Designing a minibinder against an NtrC family response regulator

The target is a DNA-binding NtrC family response regulator from Aurantimonas, and the sequence used here may be just one domain of it.

Target sequence: MSSMLVEASVDFSGRSILIIEDEALIAMEMQEAIEAAGGTVIGPAPSVREAMALIDAGHAIDAAILDIRLSDGISIEVAQRLKSSGVPLIFVTGYDGWHMPGDLEDVPVHRKPNDPENVVRVLFDTWRRVRE

The starting binder, 93 residues long: SSERQIIIYYRKPGSDEYYVLQLELDPDGRITIYEGPADEPLESGEPLKTFEPDDSIEEILDWVDEFLRDRQTEKRRRRHRRLLRKLLERLRR

The predicted pose of the binder on its target:
Amino acid sequence: MSSMLVEASVDFSGRSILIIEDEALIAMEMQEAIEAAGGTVIGPAPSVREAMALIDAGHAIDAAILDIRLSDGISIEVAQRLKSSGVPLIFVTGYDGWHMPGDLEDVPVHRKPNDPENVVRVLFDTWRRVRE
Amino acid sequence: SSERQIIIYYRKPGSDEYYVLQLELDPDGRITIYEGPADEPLESGEPLKTFEPDDSIEEILDWVDEFLRDRQTEKRRRRHRRLLRKLLERLRR
């Protein structure tokens, strides 16, 4: 039982999280989980084009959750853009037809479906590691 | 992958395989439900269920909830029912 408890320290207060996901129900689940952890959601962006527009708009992005396949393409370029800017990120995807370029090999990849609370925990752990 | 569709993942009973329900709003106002393996593109096969434009959102939610009864946990079904209602209301506007 105790090993299943979410640490009380999962806390995104004051942090802005970009969600890139074209499946509306999943995007809403992730947004609710981020907000329950105190975070603010940028997006959700359902496409590569909209994700790039949000990044270009100059939002302070503290971390990101991305699906690999989106309505207008593969999110690899978005992920590379975010990583080169020092933004911690994870992939959550049901798609298996991707090849991960070398600069993204250390980015965690998690399968769909995934409980939104687990996704937020994984993102928080990833974000903390970058800061340590 | 259009704003007129909703995807819900579920586990095939007795298996590690995941499937999806895909709900699509047709141009004539019908909502058509398909199912298929999660690792394949959807857009094929006979509809699993079709709802007419004057069928209530509650009827659609009841059908989906019953379909998922043995395929998702109760916690996930409750969350999906709540979110699906919001999305269906948006689709029917």

The site combines an exposed helix with nearby loops. The target's A24, L25, I26 and M28 form a greasy patch, with acidic E23, E29 and E32 alongside. Next to it runs a stretch from K112 to E117 that carries prolines and more acid. The binder meets this surface with its first strand, a loop and its second helix.

Each step makes one or more replacements in the incumbent, the best design so far. All structures and outcomes here are computed predictions, and none is measured.

The first step makes S1T, I8V and Y9F, which together are predicted to reduce affinity sharply compared with the incumbent. The binder's S1 has no steady contact, but I8 rests on the target's L25, and Y9 lies against its I26, K112 and P113. Valine shortens the reach toward L25, and phenylalanine removes a hydroxyl. The variant cannot be placed reliably on the target, so it is unclear which loss matters.

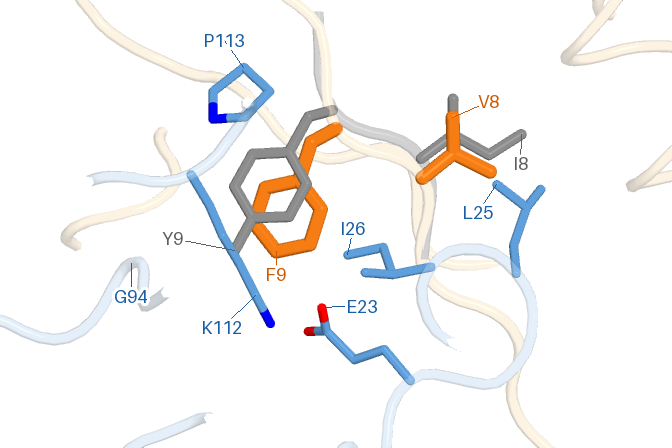
Y9F and I8V overlaid on the incumbent's pose near the target's L25, I26, K112 and P113, with old side chains gray, new ones orange and target residues blue. Each close-up shows one of several predicted models, with close polar atoms joined by dashes; a bond that most other predictions lack is treated as absent in the text.

Next, R76D, R79K and L83T, all in the second helix, are expected to weaken the complex greatly. In the incumbent, R76 forms a salt bridge with the target's D115, R79 bridges to E29 and D115, and L83 lies against M28 and E29. The variant's position is uncertain. Aspartate puts negative charge beside an acid, lysine offers fewer hydrogen bonds, and threonine covers less greasy surface, so any of them could contribute.

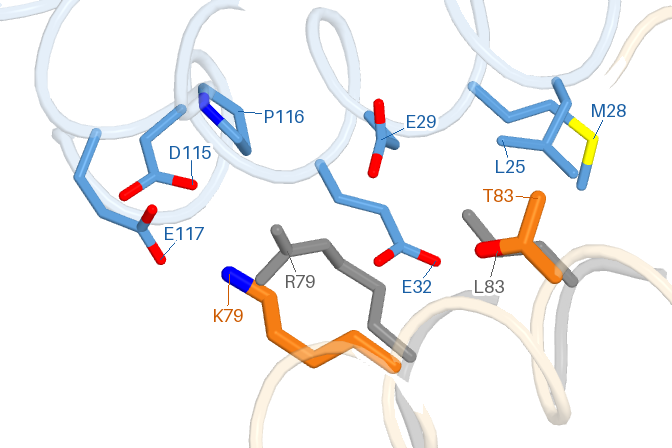
R79K and L83T overlaid on the incumbent's pose near the target's M28, E29 and D115.

Between the incumbent and a variant with Y9R, Y18E and H80N, the better predicted binder is the incumbent, by far. Both binder tyrosines touch the target's P113, while H80 touches L25 and hydrogen bonds to E29. Aromatic rings stack well on proline, and trading them for charged chains may remove that support, though no dependable arrangement emerges to confirm it.

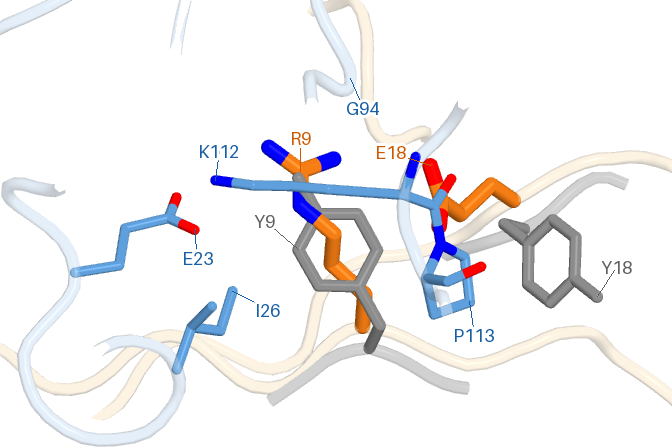
Y9R and Y18E overlaid on the incumbent's pose near the target's I26, K112 and P113.

With R76F, L84F and L87F, the modelled grip on the target is much looser than before. The binder's L87 nestles against the target's A24, L25 and M28, and L84 grazes L25. Phenylalanines stay hydrophobic but may crowd this patch, and R76 loses its charge at the same time. The variant has no trustworthy placement that would separate these effects.

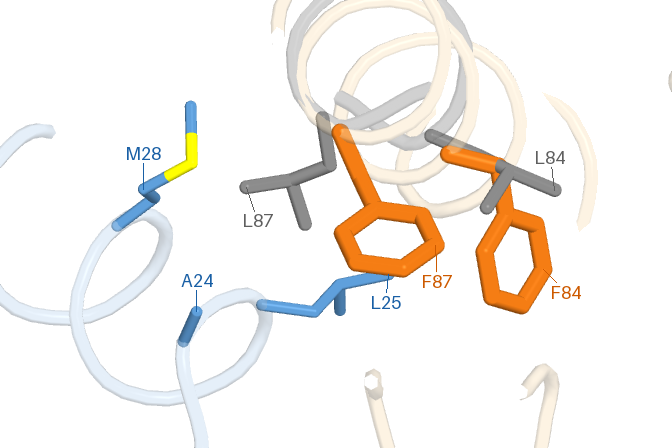
L87F and L84F overlaid on the incumbent's pose near the target's A24, L25 and M28.

For I6L, in the first strand, the prediction is impaired binding. The binder's isoleucine sits against the target's L25, whereas leucine only brushes A24 and L25. The two are the same size, which suggests that shape matters: branching close to the backbone suits a strand and may present a better surface to L25.

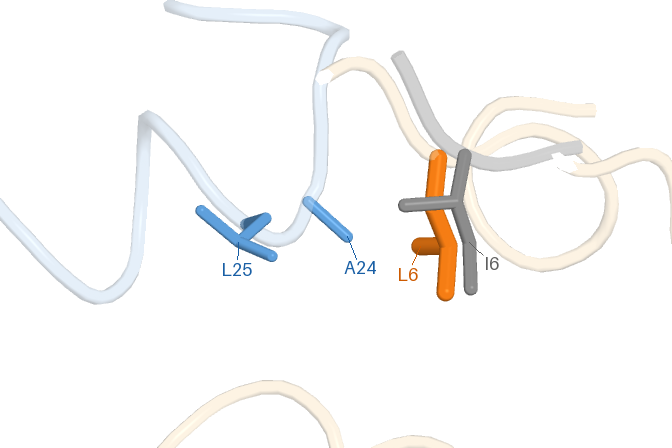
I6L beside the target's A24 and L25.

R76L, compared with the incumbent, is predicted to lower affinity steeply. Leucine cannot make arginine's salt bridge with the target's D115, and the variant finds no convincing position on the target. As a lone replacement, it shows that the prediction is sensitive to binder position 76. A greasy side chain probably suits these acidic surroundings poorly.

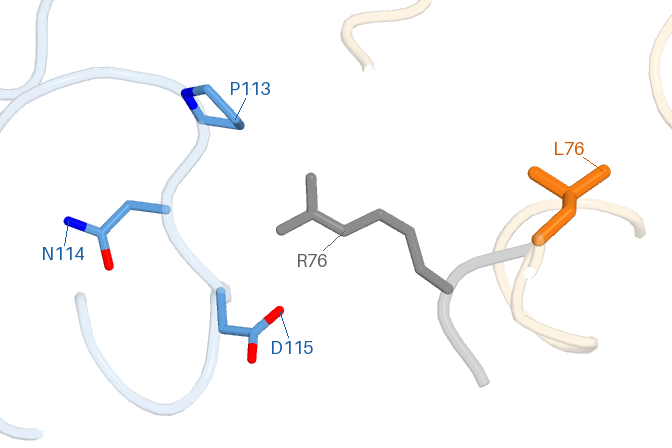
R76L overlaid on the incumbent's pose near the target's P113, N114 and D115.

T50V, in the fourth strand, is expected to leave the complex about as strong as before. Valine swaps a hydroxyl for a methyl group while keeping the shape, and neither residue makes steady contact with the target. The incumbent keeps T50.

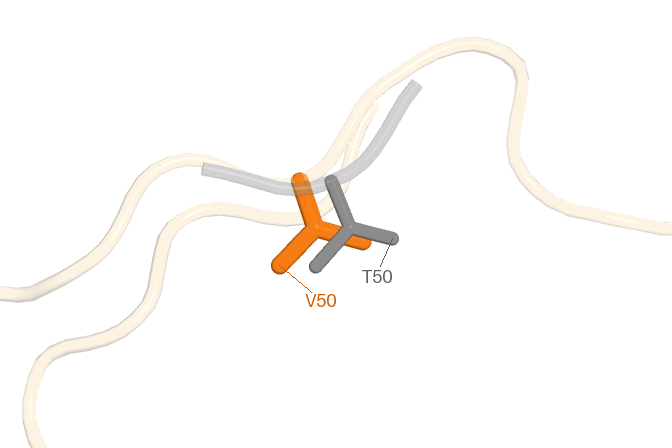
T50V, with no target residue close enough to draw.

Set against a variant carrying I7L, Y18V and L87K, the incumbent is predicted to be much the better binder. Its I7 lies against the target's E23, its Y18 against P113, and its L87 on the greasy patch. The variant's own contacts cannot be read with confidence. Burying a lysine charge against L25 and M28 could be costly, but so could losing the ring or reshaping position 7.

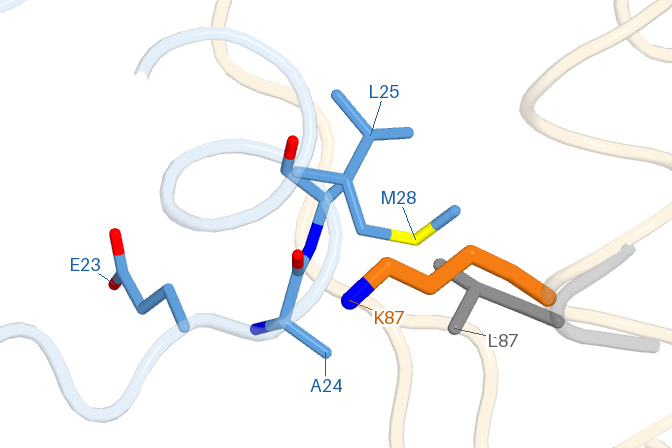
L87K overlaid on the incumbent's pose near the target's A24, L25 and M28.

S1F, I7G and L87E give a predicted hold far looser than before. The binder's S1 has no steady contact to lose. Glycine, however, removes the side chain that meets the target's E23 and tends to destabilize strands, while glutamate brings charge to the greasy patch. These are only candidate causes, since the variant settles into no reliable pose.

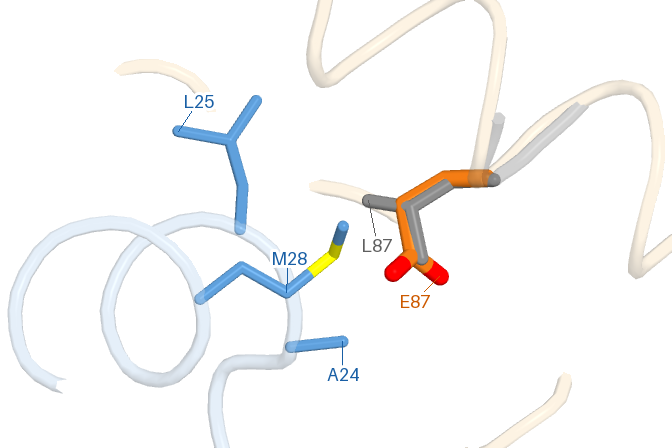
L87E overlaid on the incumbent's pose near the target's A24, L25 and M28.

The model's verdict on Y18M, R79H and H80G is severely impaired binding. Methionine removes a ring from beside the target's P113. Histidine is shorter than R79 and mostly neutral, a poor substitute in salt bridges to the target's E29 and D115. Glycine gives up H80's hydrogen bond and may loosen the helix. With the variant's placement in doubt, the blame cannot be divided.

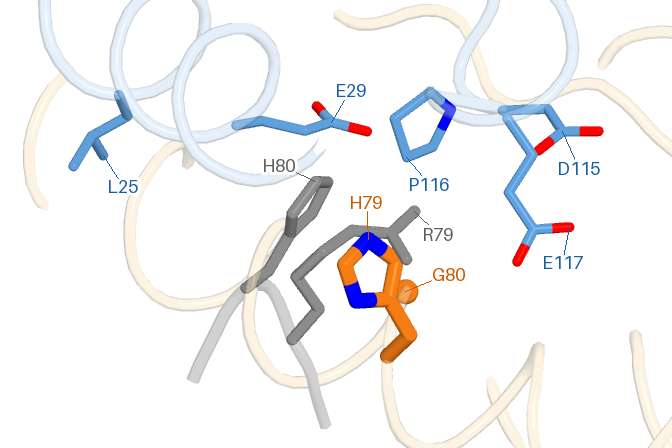
R79H and H80G near the target's L25, E29 and D115.

The loop replacements K12D, Y18W and A38K are together predicted to enhance affinity. Binder position 12 has no steady contact before or after. W18 keeps tyrosine's contact with the target's P113, using a broader ring. Where A38 only skims the target's G94, the longer K38 hydrogen bonds to its backbone. The binder's I8 meanwhile loses contact with L25. The ring and the new bond are both plausible contributors, but neither is isolated. All three replacements pass into the new incumbent.

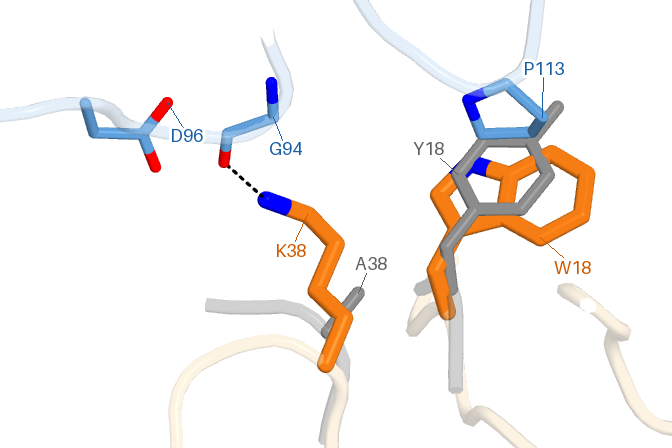
Y18W and A38K near the target's G94, D96 and P113.

L42I, in a binder loop, is expected to leave the strength of the complex essentially unchanged. Neither side chain holds a steady contact with the target. Elsewhere, the binder's K38 comes close to the target's like-charged R111, with no evident net cost. The incumbent keeps L42.

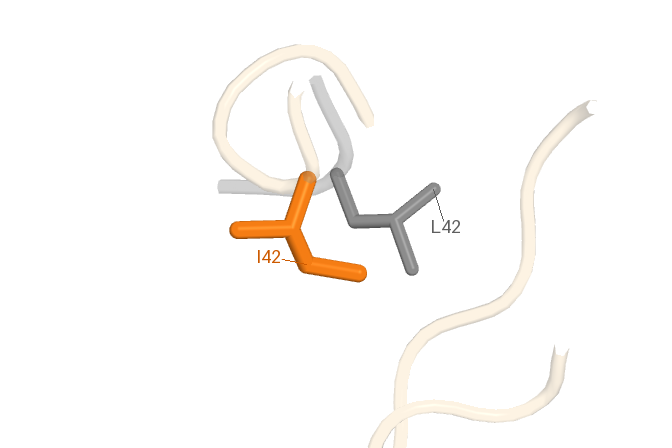
L42I, with no target residue near enough to show.

Of the incumbent and its H80A variant, the incumbent is the better predicted binder. Histidine touches the target's L25 and hydrogen bonds to E29, while alanine hardly reaches L25 and cannot make that bond. The binder's R79 gains a salt bridge to E117, L83 gains contact with L25, and K38 again nears R111. The gains apparently do not make up for the lost bond and bulk.

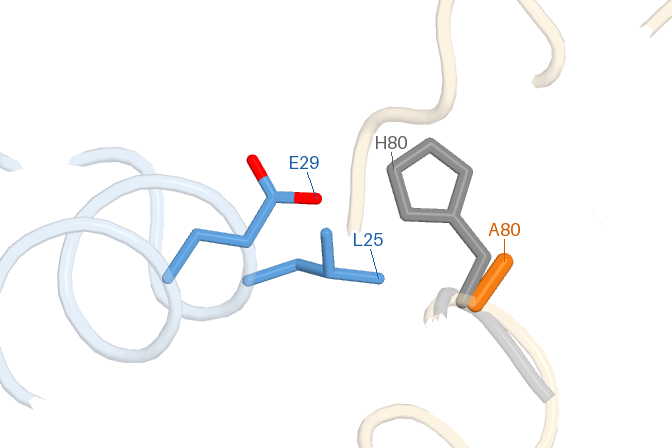
H80A beside the target's L25 and E29.

With Y9L, W18H and S56T, the computed grip is far looser than before. The binder's Y9 lies against the target's K112 and P113, W18 also meets P113, and S56 has no steady contact. Shrinking both large rings may leave the proline poorly covered, although the variant's pose is too uncertain to show it.

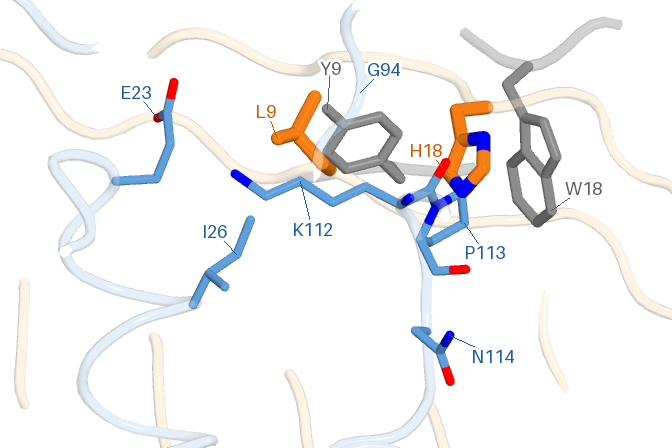
Y9L and W18H overlaid on the incumbent's pose near the target's K112 and P113.

For Y9A, L83M and L84Q, the model predicts heavily impaired binding. Alanine removes the ring facing the target's K112 and P113, methionine puts a more flexible chain against M28 and E29, and glutamine adds polarity near L25. Both sides of the site are disturbed at once, and no credible placement remains to tell the effects apart.

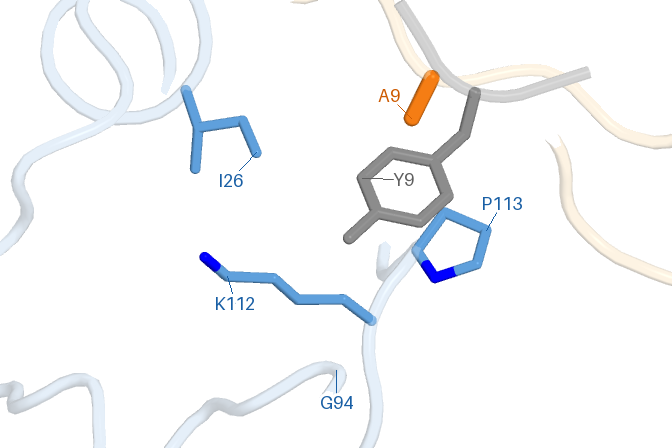
Y9A overlaid on the incumbent's pose near the target's I26, K112 and P113.

T32V, in the binder's third strand, is predicted to raise affinity over the incumbent. Neither threonine nor valine has steady contact with the target, so the effect appears indirect. The binder's R4 now hydrogen bonds to the backbone of the target's P44 and leans on P46, and Q5 makes a backbone-to-backbone hydrogen bond with the target's D22. H80 keeps its bond to E29 but leaves L25. Valine may steady the sheet and so reposition the start of the chain, though the contacts do not show how. This variant becomes the incumbent.

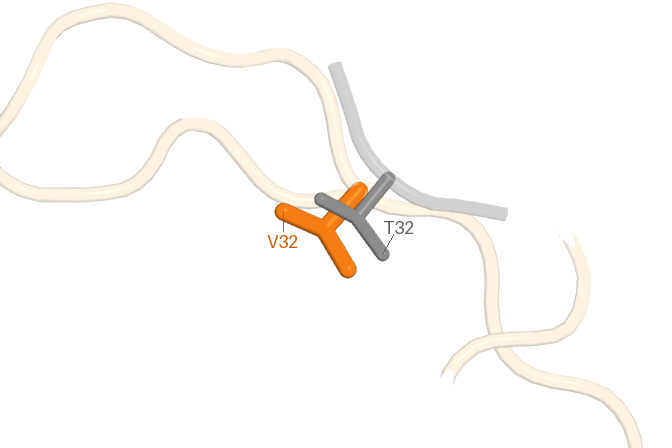
T32V, with no target residue within drawing range.

R76K is expected to weaken the complex. In the current incumbent, R76 only grazes the target's P113, whereas lysine forms a salt bridge with D115. The contacts do not explain this result, and they caution against treating that bridge as the whole reason position 76 matters. R76 stays.

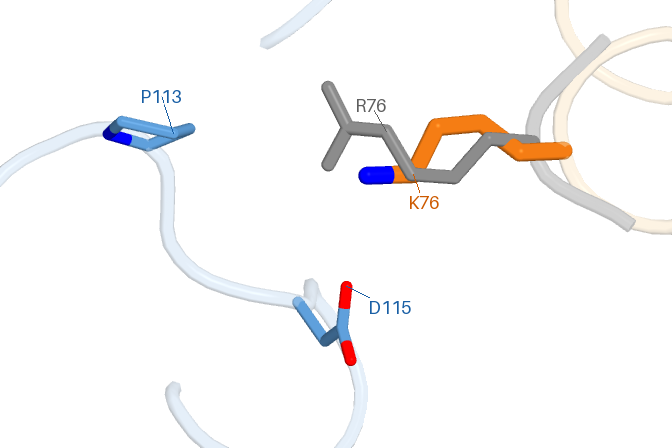
R76K beside the target's P113 and D115.

The best design overall carries K12D, Y18W, T32V and A38K. It is predicted to bind far better than the start, with a confidently modelled interface.

Final sequence: SSERQIIIYYRDPGSDEWYVLQLELDPDGRIVIYEGPKDEPLESGEPLKTFEPDDSIEEILDWVDEFLRDRQTEKRRRRHRRLLRKLLERLRR

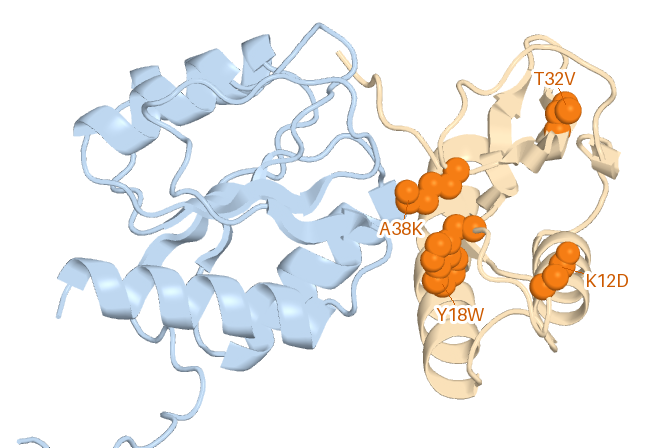
The final complex, with the target pale blue, the binder pale orange and side chains that differ from the start as orange spheres.

The predictions favor a binder that covers the target's A24, L25 and M28 with aliphatic side chains, here I8, L83 and L87, and that keeps isoleucine over leucine at position 6. They favor large aromatic rings against the target's P113, supplied by Y9 and W18, with Y9 also hydrogen bonding to E23 beside the binder's I7. Along the acidic rim, the favored design pairs its K75 with the target's E117, R79 with E29 and R82 with E32. Its H80 also hydrogen bonds to E29, and arginine is preferred at 76.

At the edges, the favored design reaches the target's backbone through R4, Q5 and K38, with valine at binder position 32 apparently helping from outside the interface. The predictions argue against leucine or lysine at 76 and alanine at 80. They also discourage charge or extra bulk at 87 and smaller or nonaromatic side chains at 9 and 18, though that evidence comes only from combined replacements.